Designing a nanobody against a Paenibacillus VOC family protein

The site on this VOC family protein from Paenibacillus mixes nonpolar side chains with charged ones across helices, strands and loops. A binder must cover the former without stranding the latter, since a polar group taken out of water needs a new partner. All structures and outcomes here are model predictions, untested by experiment.

Target: MEFHHIGMAVNNIKQYYNNYLMLFGFNEITPIKILESQKVKIAYAINNQGVKIELIEALDETSPAYNVLRRRNGGLYHLGFTTPELLKDIEMLKQIGFRVVSLGEDVAFLLAPTMELYELVED

Starting nanobody: QVQLQESGGGLVQPGGSLRLSCAASGRLPDDSVASWFRQAPGKEREFVAVAIFIWDITFYADSVQGRFTVSRDDAKNTVYLQMNSLKPEDTAVYYCAILIREGGVKWIEYWGQGTQVTVSA

Here is the predicted structure of the unmutated complex.
């Protein structure tokens, strides 16, 4: 597994990027992309070391990110990793106390025993 | 030991709504995780929804996204599933499951007995 991104729920991608992340050396942002299955818009803010912040904006109240935005006014949401063997890594993580909370074809969300949210994306 | 009792199932017409309740016999820890599953006749049990209340994060199966909502009333130790725009394919026995941390490293899983939801003209 390789680290890929930090997911952050925001009210508005462009506003958050321009107002905050640019001040901390995140000088590149990818085009906004709609992920219909999760009901979100996303973009990656990237610094000169290749660190990616996935900025996540809810499309509507059905999004997993919606309650984070409504109750907490946004914030850090999850850690994202890539894996060539998604199902194998899921089984290993379950043995050490992780719990699968969402499973798609190429992506899974898991809850650590310490309650942190992890995303695994099959590459 | 926690006991769970589902209620609120019944017969409803397509397009209708139901609210299922899952009442716990004692106080649920703040870091408990609530899930809903369903099982239609002749099919395997399938995931419906999960709520991680301490982080305000919810996930839904694609088939119910936008129609179903999980919520909780802390004072009543009760978790809810609001089901809107019901379809015949939502017909199933609905089960709630509550995950409680044991010793900070393991999950103990408690299940209710299920409540029947029938959607038919």
């Amino acid at each position: 597994m390789e680290f890929h991104h930090i997911g952050m729920a925001v009210n508005n991608i462009k506003q958050y990027y321009n107002n905050y992340l640019m001040l901390f050396g995140f000088n590149e942002i990818t085009p906004i992309k709609i992920l219909e299955s999760q009901k979100v818009k996303i973009a990656y803010a990237i610094n000169n070391q290749g660190v990616k912040i996935e900025l996540i904006e809810a499309l509507d109240e059905t999004s997993p990110a919606y309650n984070v935005l409504r109750r907490r006014n946004g914030g850090l949401y999850h850690l994202g990793f890539t894996t060539p063997e998604l199902l194998k890594d899921i089984e290993m993580l379950k043995q050490i106390g992780f719990r699968v909370v969402s499973l798609g074809e190429d992506v899974a969300f898991l809850l650590a025993p310490t309650m942190e949210l992890y995303e695994l994306v099959e590459d | 030991q926690v006991q769970l009792q589902e209620s609120g199932g019944g017969l409803v017409q397509p397009g209708g709504s139901l609210r299922l309740s899952c009442a716990a016999s004692g106080r649920l820890p703040d870091d408990s995780v609530a899930s809903w599953f369903r099982q239609a006749p002749g099919k395997e049990r399938e995931f419906v929804a999960v709520a991680i209340f301490i982080w305000d994060i919810t996930f839904y199966a694609d088939s119910v996204q936008g129609r179903f909502t999980v919520s909780r009333d802390d004072a009543k130790n009760t978790v809810y599933l609001q089901m809107n725009s019901l379809k015949p394919e939502d017909t199933a026995v609905y089960y709630c499951a509550i995950l409680i941390r044991e010793g900070g490293v393991k999950w103990i899983e408690y299940w209710g007995q299920g409540t029947q939801v029938t959607v038919s003209a």

Numbering runs sequentially along each chain and follows no antibody scheme. Each trial edits the incumbent, the best binder so far. Initially this is the starting nanobody, which the model cannot place reliably.

Trial 1. Following D31E in CDR1, I57R and F59S in CDR2, and V105R in CDR3, the binder is predicted to bind more weakly. Neither version has a reliable pose, so the comparison is tentative and contacts cannot explain it.

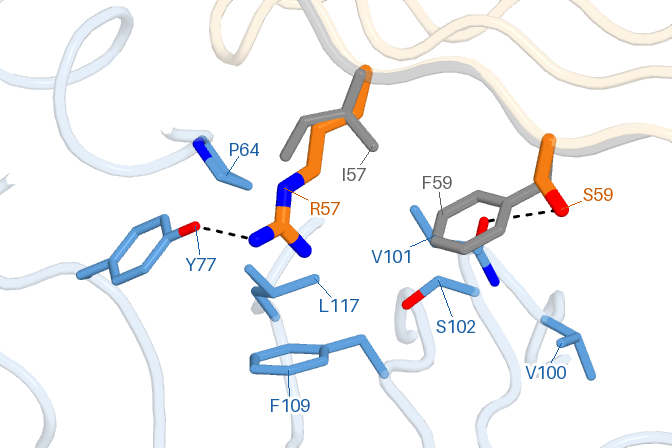
F59S and I57R near target Y77, F109 and L117, with the old binder overlaid on the new pose (old side chains gray, new orange, target blue). Here and below, any dashes link polar atoms that lie close in one sampled model; the discussion ignores those that don't recur across predictions.

Trial 2. With I52S, W55F, D56E and I57V, all in CDR2, predicted engagement with the target likely fades. Position 55 stays aromatic and 56 acidic, but the placement remains too uncertain to interpret.

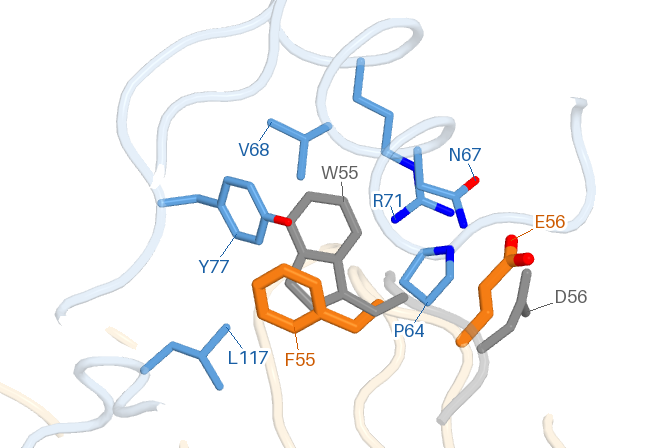
D56E and W55F near target V68, R71 and Y77, with the old binder overlaid on the new pose.

Trial 3. In predicted binding, I57K in CDR2 with L99D, G104S and W107Y in CDR3 is a step backward. The set adds polarity, but again no dependable interface is available to explain the result.

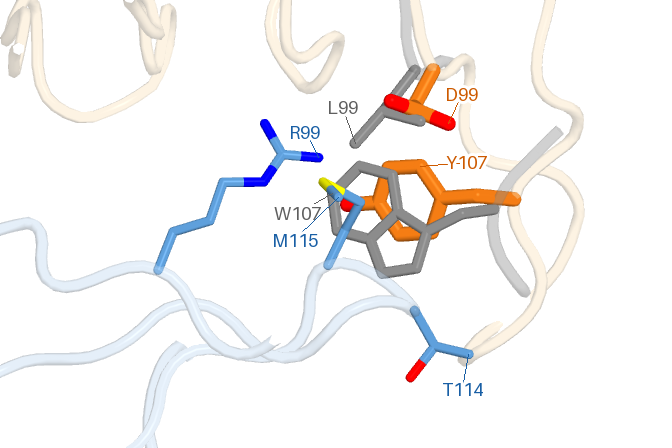
W107Y and L99D near target R99, T114 and M115, with the old binder overlaid on the new pose.

Trial 4. W55R in CDR2 greatly improves predicted binding and becomes the incumbent. A credible pose emerges, in which the arginine forms a salt bridge with target E116 and a hydrogen bond to the target's M115 backbone, while its own backbone bonds to target R72. Arginine's positive charge and multiple hydrogen-bond donors plausibly suit these oxygen atoms better than tryptophan's bulky ring.

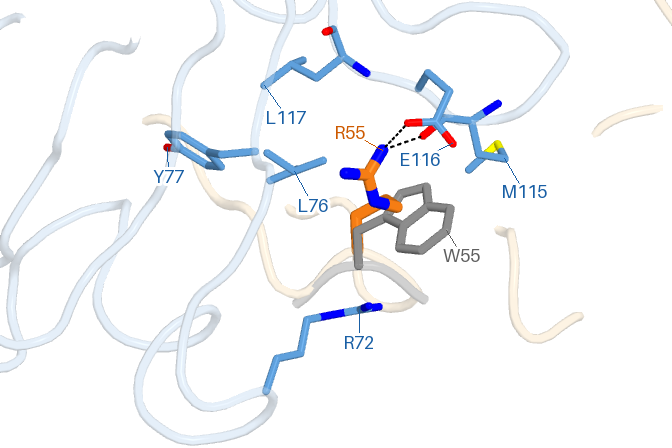
W55R beside target R72, M115 and E116.

Trial 5. With T58I in CDR2 and V105G in CDR3, predicted affinity stays about where it was, and neither is kept. Position 58 grazes target P64 before, and S63, P64 and N67 after. Position 105 trades packing against target I96 and G97 for glancing contact with G97 and P113, suggesting that the valine is dispensable.

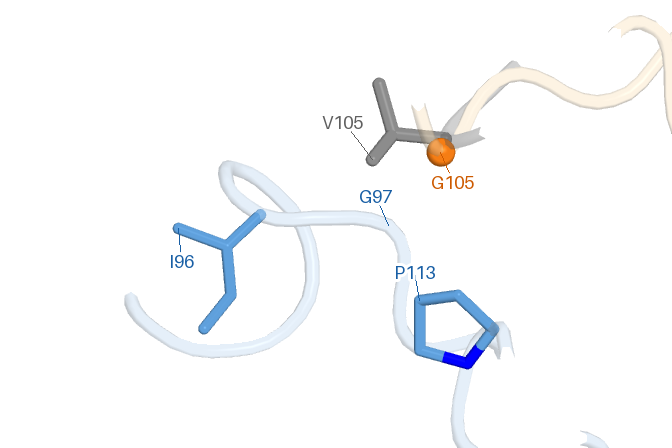
V105G near target I96, G97 and P113.

Trial 6. Per the model, binding after I52L in CDR2 and E109W in CDR3 moves sharply downward, and the pose becomes unreliable. In the incumbent, I52 lies against target V101 and L111, and E109 pairs with target R99. Tryptophan cannot make that salt bridge, though leucine's different branching may also contribute.

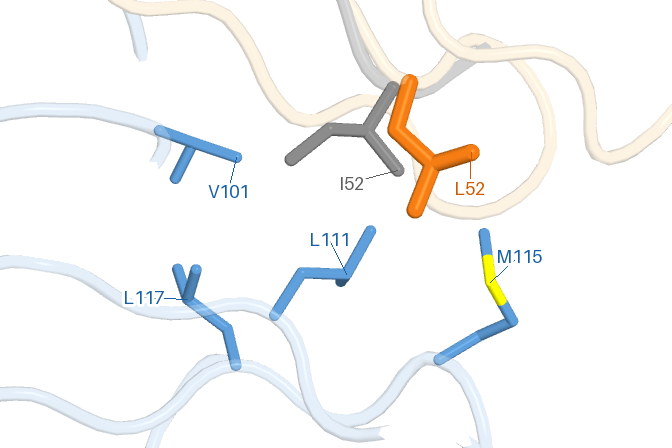
I52L near target V101 and L111, with the variant overlaid on the earlier pose.

Trial 7. Following V33I in CDR1, the binder is predicted to bind about as strongly as before, and valine stays. Slight contact with target L111 and M115 becomes firm packing on L111. Binder I54 and R55 gain contact with target M115, and framework Q65 with target T62, but binder W107 leaves L111, so gains and losses may cancel.

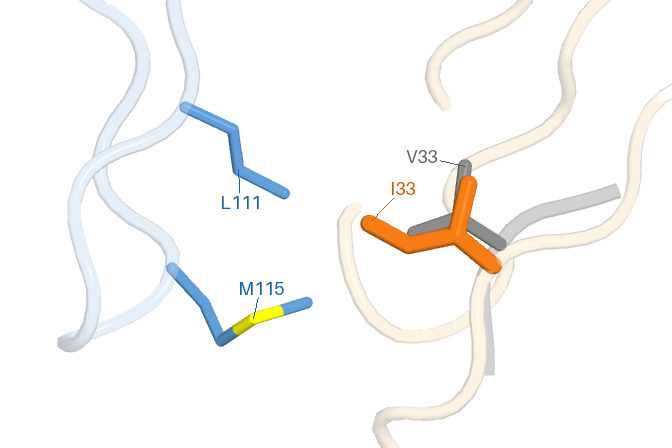
V33I beside target L111 and M115.

Trial 8. The modelled engagement of a variant carrying D31E and the CDR3 edit W107T fades severely, leaving no trustworthy pose. Binder D31 had rested on target M115, while W107 covered target R99 and L111 and hydrogen-bonded to the G97 backbone. Threonine is probably too small to do both, although its effect is not separated from that of D31E.

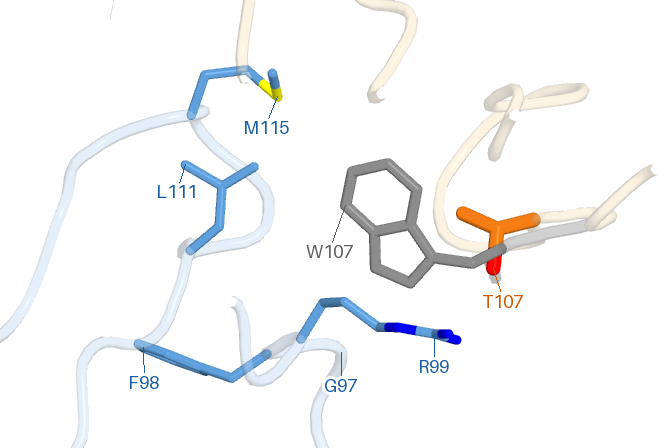
W107T near target G97, R99 and L111, with the variant overlaid on the earlier pose.

Trial 9. In predicted binding, T58I with L99W in CDR3 is an improvement, and both enter the incumbent. Binder W99 lies against target R99 as leucine did, and an aromatic ring may suit the flat, cationic end of arginine better. I58 again only brushes target S63, P64 and N67, while binder I57 gains packing on target V68, and Q65 on T62. Trial 5 hints that T58I adds little, but neither edit is tested alone.

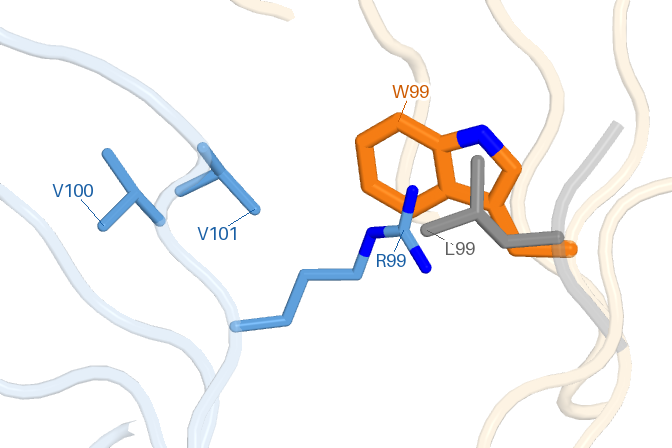
L99W beside target R99, V100 and V101.

Trial 10. V105T has no appreciable effect on predicted binding and is set aside. Valine skims target G97 and P113, whereas the similarly sized, more polar threonine settles against target I96. The position appears tolerant, as in trial 5.

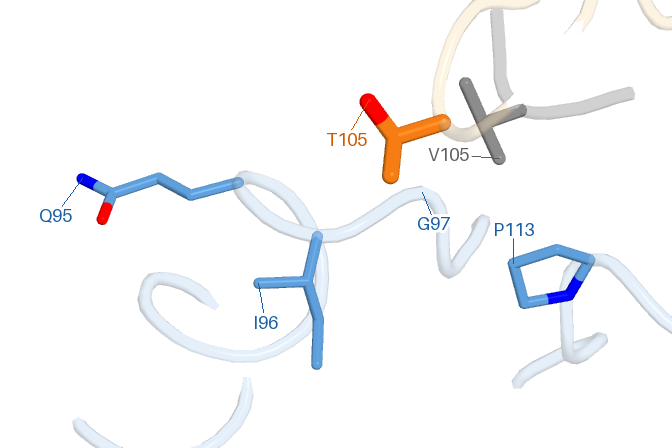
V105T near target I96, G97 and P113.

Trial 11. With I57R, predicted affinity falls steeply, and the binder can no longer be placed with confidence. The isoleucine sits against target V68, Y77 and L117. A long, charged side chain is probably costly to bury in this hydrophobic patch, even though arginine is favored just two positions away.

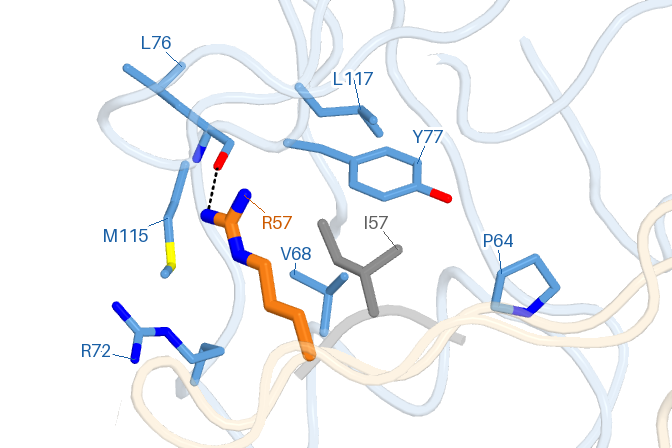
I57R among target V68, Y77 and L117.

Trial 12. Modelled binding after I52V and D56I in CDR2, with R101Y and E109I in CDR3, moves far downward, and the pose is lost. The edits remove the salt bridges from binder D56 to target R71 and R72, and from E109 to target R99. They also shorten I52 and replace binder R101, which bonded to the target's P113 backbone. Losing both acids is a plausible cause, but the effects cannot be separated.

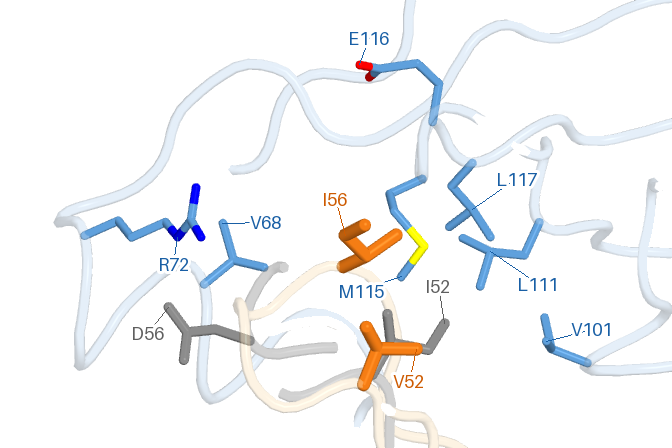
D56I and I52V near target R72, V101 and L111, with the variant overlaid on the earlier pose.

Trial 13. Following V50F and I52L in CDR2, the binder is expected to bind much more weakly. Position 50 still touches target V101, while position 52 shifts from target V101 and L111 to L111 and M115. Binder I54 loses its backbone bond to target R72, and R55 loses its links to target E116 and the Y77 backbone. Altered bulk and branching may push the loop away from its polar partners.

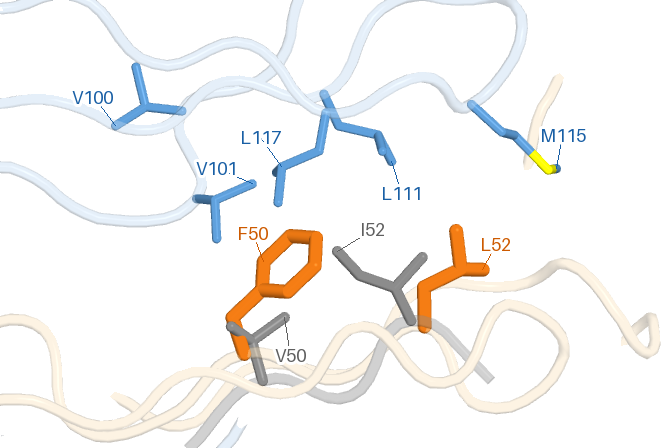
I52L and V50F near target V101, L111 and M115.

Trial 14. With D31N and the CDR3 edits R101P, G104N and V105T, predicted engagement likely intensifies, and all four are carried forward. N31 keeps the contact with target M115. Binder P101 gives up arginine's bond to the target's P113 backbone but packs on P113 and M115, and may stiffen the loop. N104 and T105 only graze the region around target I96 and P113. Binder R55 gains a bond to the target's L76 backbone and W107 reaches P113, while I52 leaves target V101. No single edit can be credited, though V105T alone changed little.

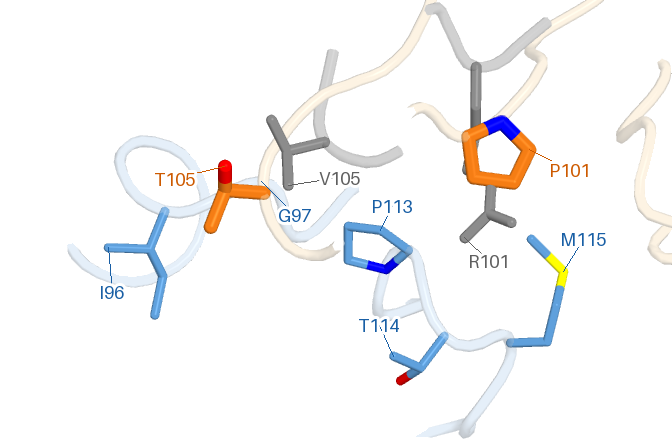
R101P and V105T near target I96, P113 and M115.

Trial 15. In predicted binding, I52F with R55M is a large step backward. F52 adds target L117 to the L111 contact, and binder N104 meets target T114. Methionine, however, cannot reproduce arginine's hydrogen bonds to the backbone of target L76, Y77 and M115. Binder I54 and D56 also lose their bonds to target R72, and I54 leaves M115. The added packing apparently cannot offset these losses.

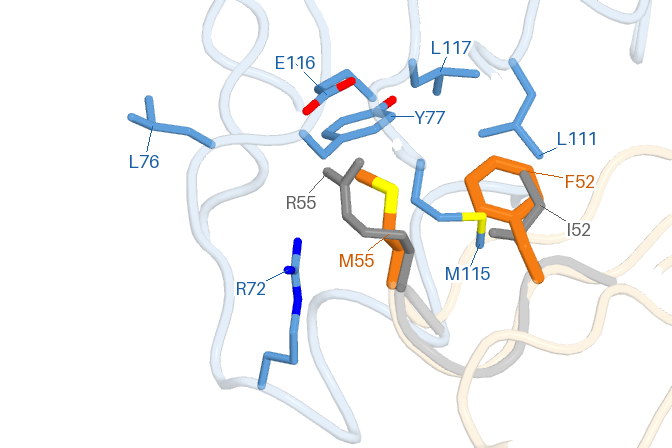
R55M and I52F near target L76, Y77, L111 and M115.

Trial 16. R55V with D56M greatly weakens predicted binding. V55 bonds to target R72 through its backbone but lacks arginine's bonds to the target's main chain. M56 keeps a backbone bond to target V68 while forfeiting the salt bridges to R71 and R72, and binder I54 again loses R72 and M115. Backbone bonds seem insufficient without the charged side chains.

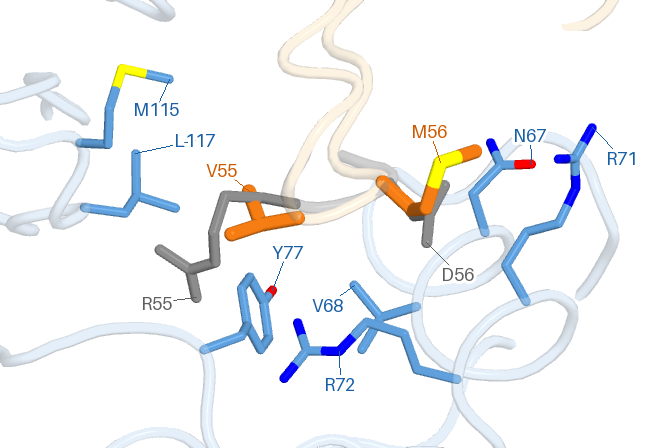
D56M and R55V near target V68, R71, R72 and M115.

The best design overall comes from trial 14 and carries D31N, W55R, T58I, L99W, R101P, G104N and V105T. It has a confidently modelled interface and is predicted to bind far better than the start.

Final nanobody: QVQLQESGGGLVQPGGSLRLSCAASGRLPDNSVASWFRQAPGKEREFVAVAIFIRDIIFYADSVQGRFTVSRDDAKNTVYLQMNSLKPEDTAVYYCAIWIPEGNTKWIEYWGQGTQVTVSA

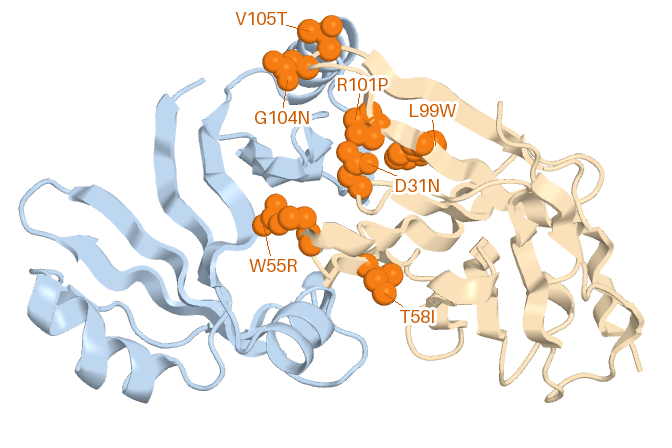
The final complex, with the target pale blue, the binder pale orange and side chains that differ from the start as orange spheres.

The predictions favor a CDR2 that places three kinds of side chain in a row: arginine at 55 to donate hydrogen bonds to the backbone of target L76, Y77 and M115, aspartate at 56 to pair with target R71 and R72, and hydrophobic isoleucine at 57 against target V68, Y77 and L117. Single edits support the choices at 55 and 57, whereas the case for 56 rests on contacts and combined edits. Nearby, binder V50 and I52 supply compact nonpolar packing, and F59, never varied in a reliable pose, covers target P64, V101, S102, F109 and L117.

In CDR3, the favored design surrounds target R99 with tryptophans at 99 and 107 and glutamate at 109, while proline at 101 joins W107 on target P113 and M115. Binder positions 33 and 105 tolerate modest changes. The model argues against a charge at 57 and, less directly, against nonpolar replacements at 55, 56 or 109, a small residue at 107, and reshaping 50 and 52.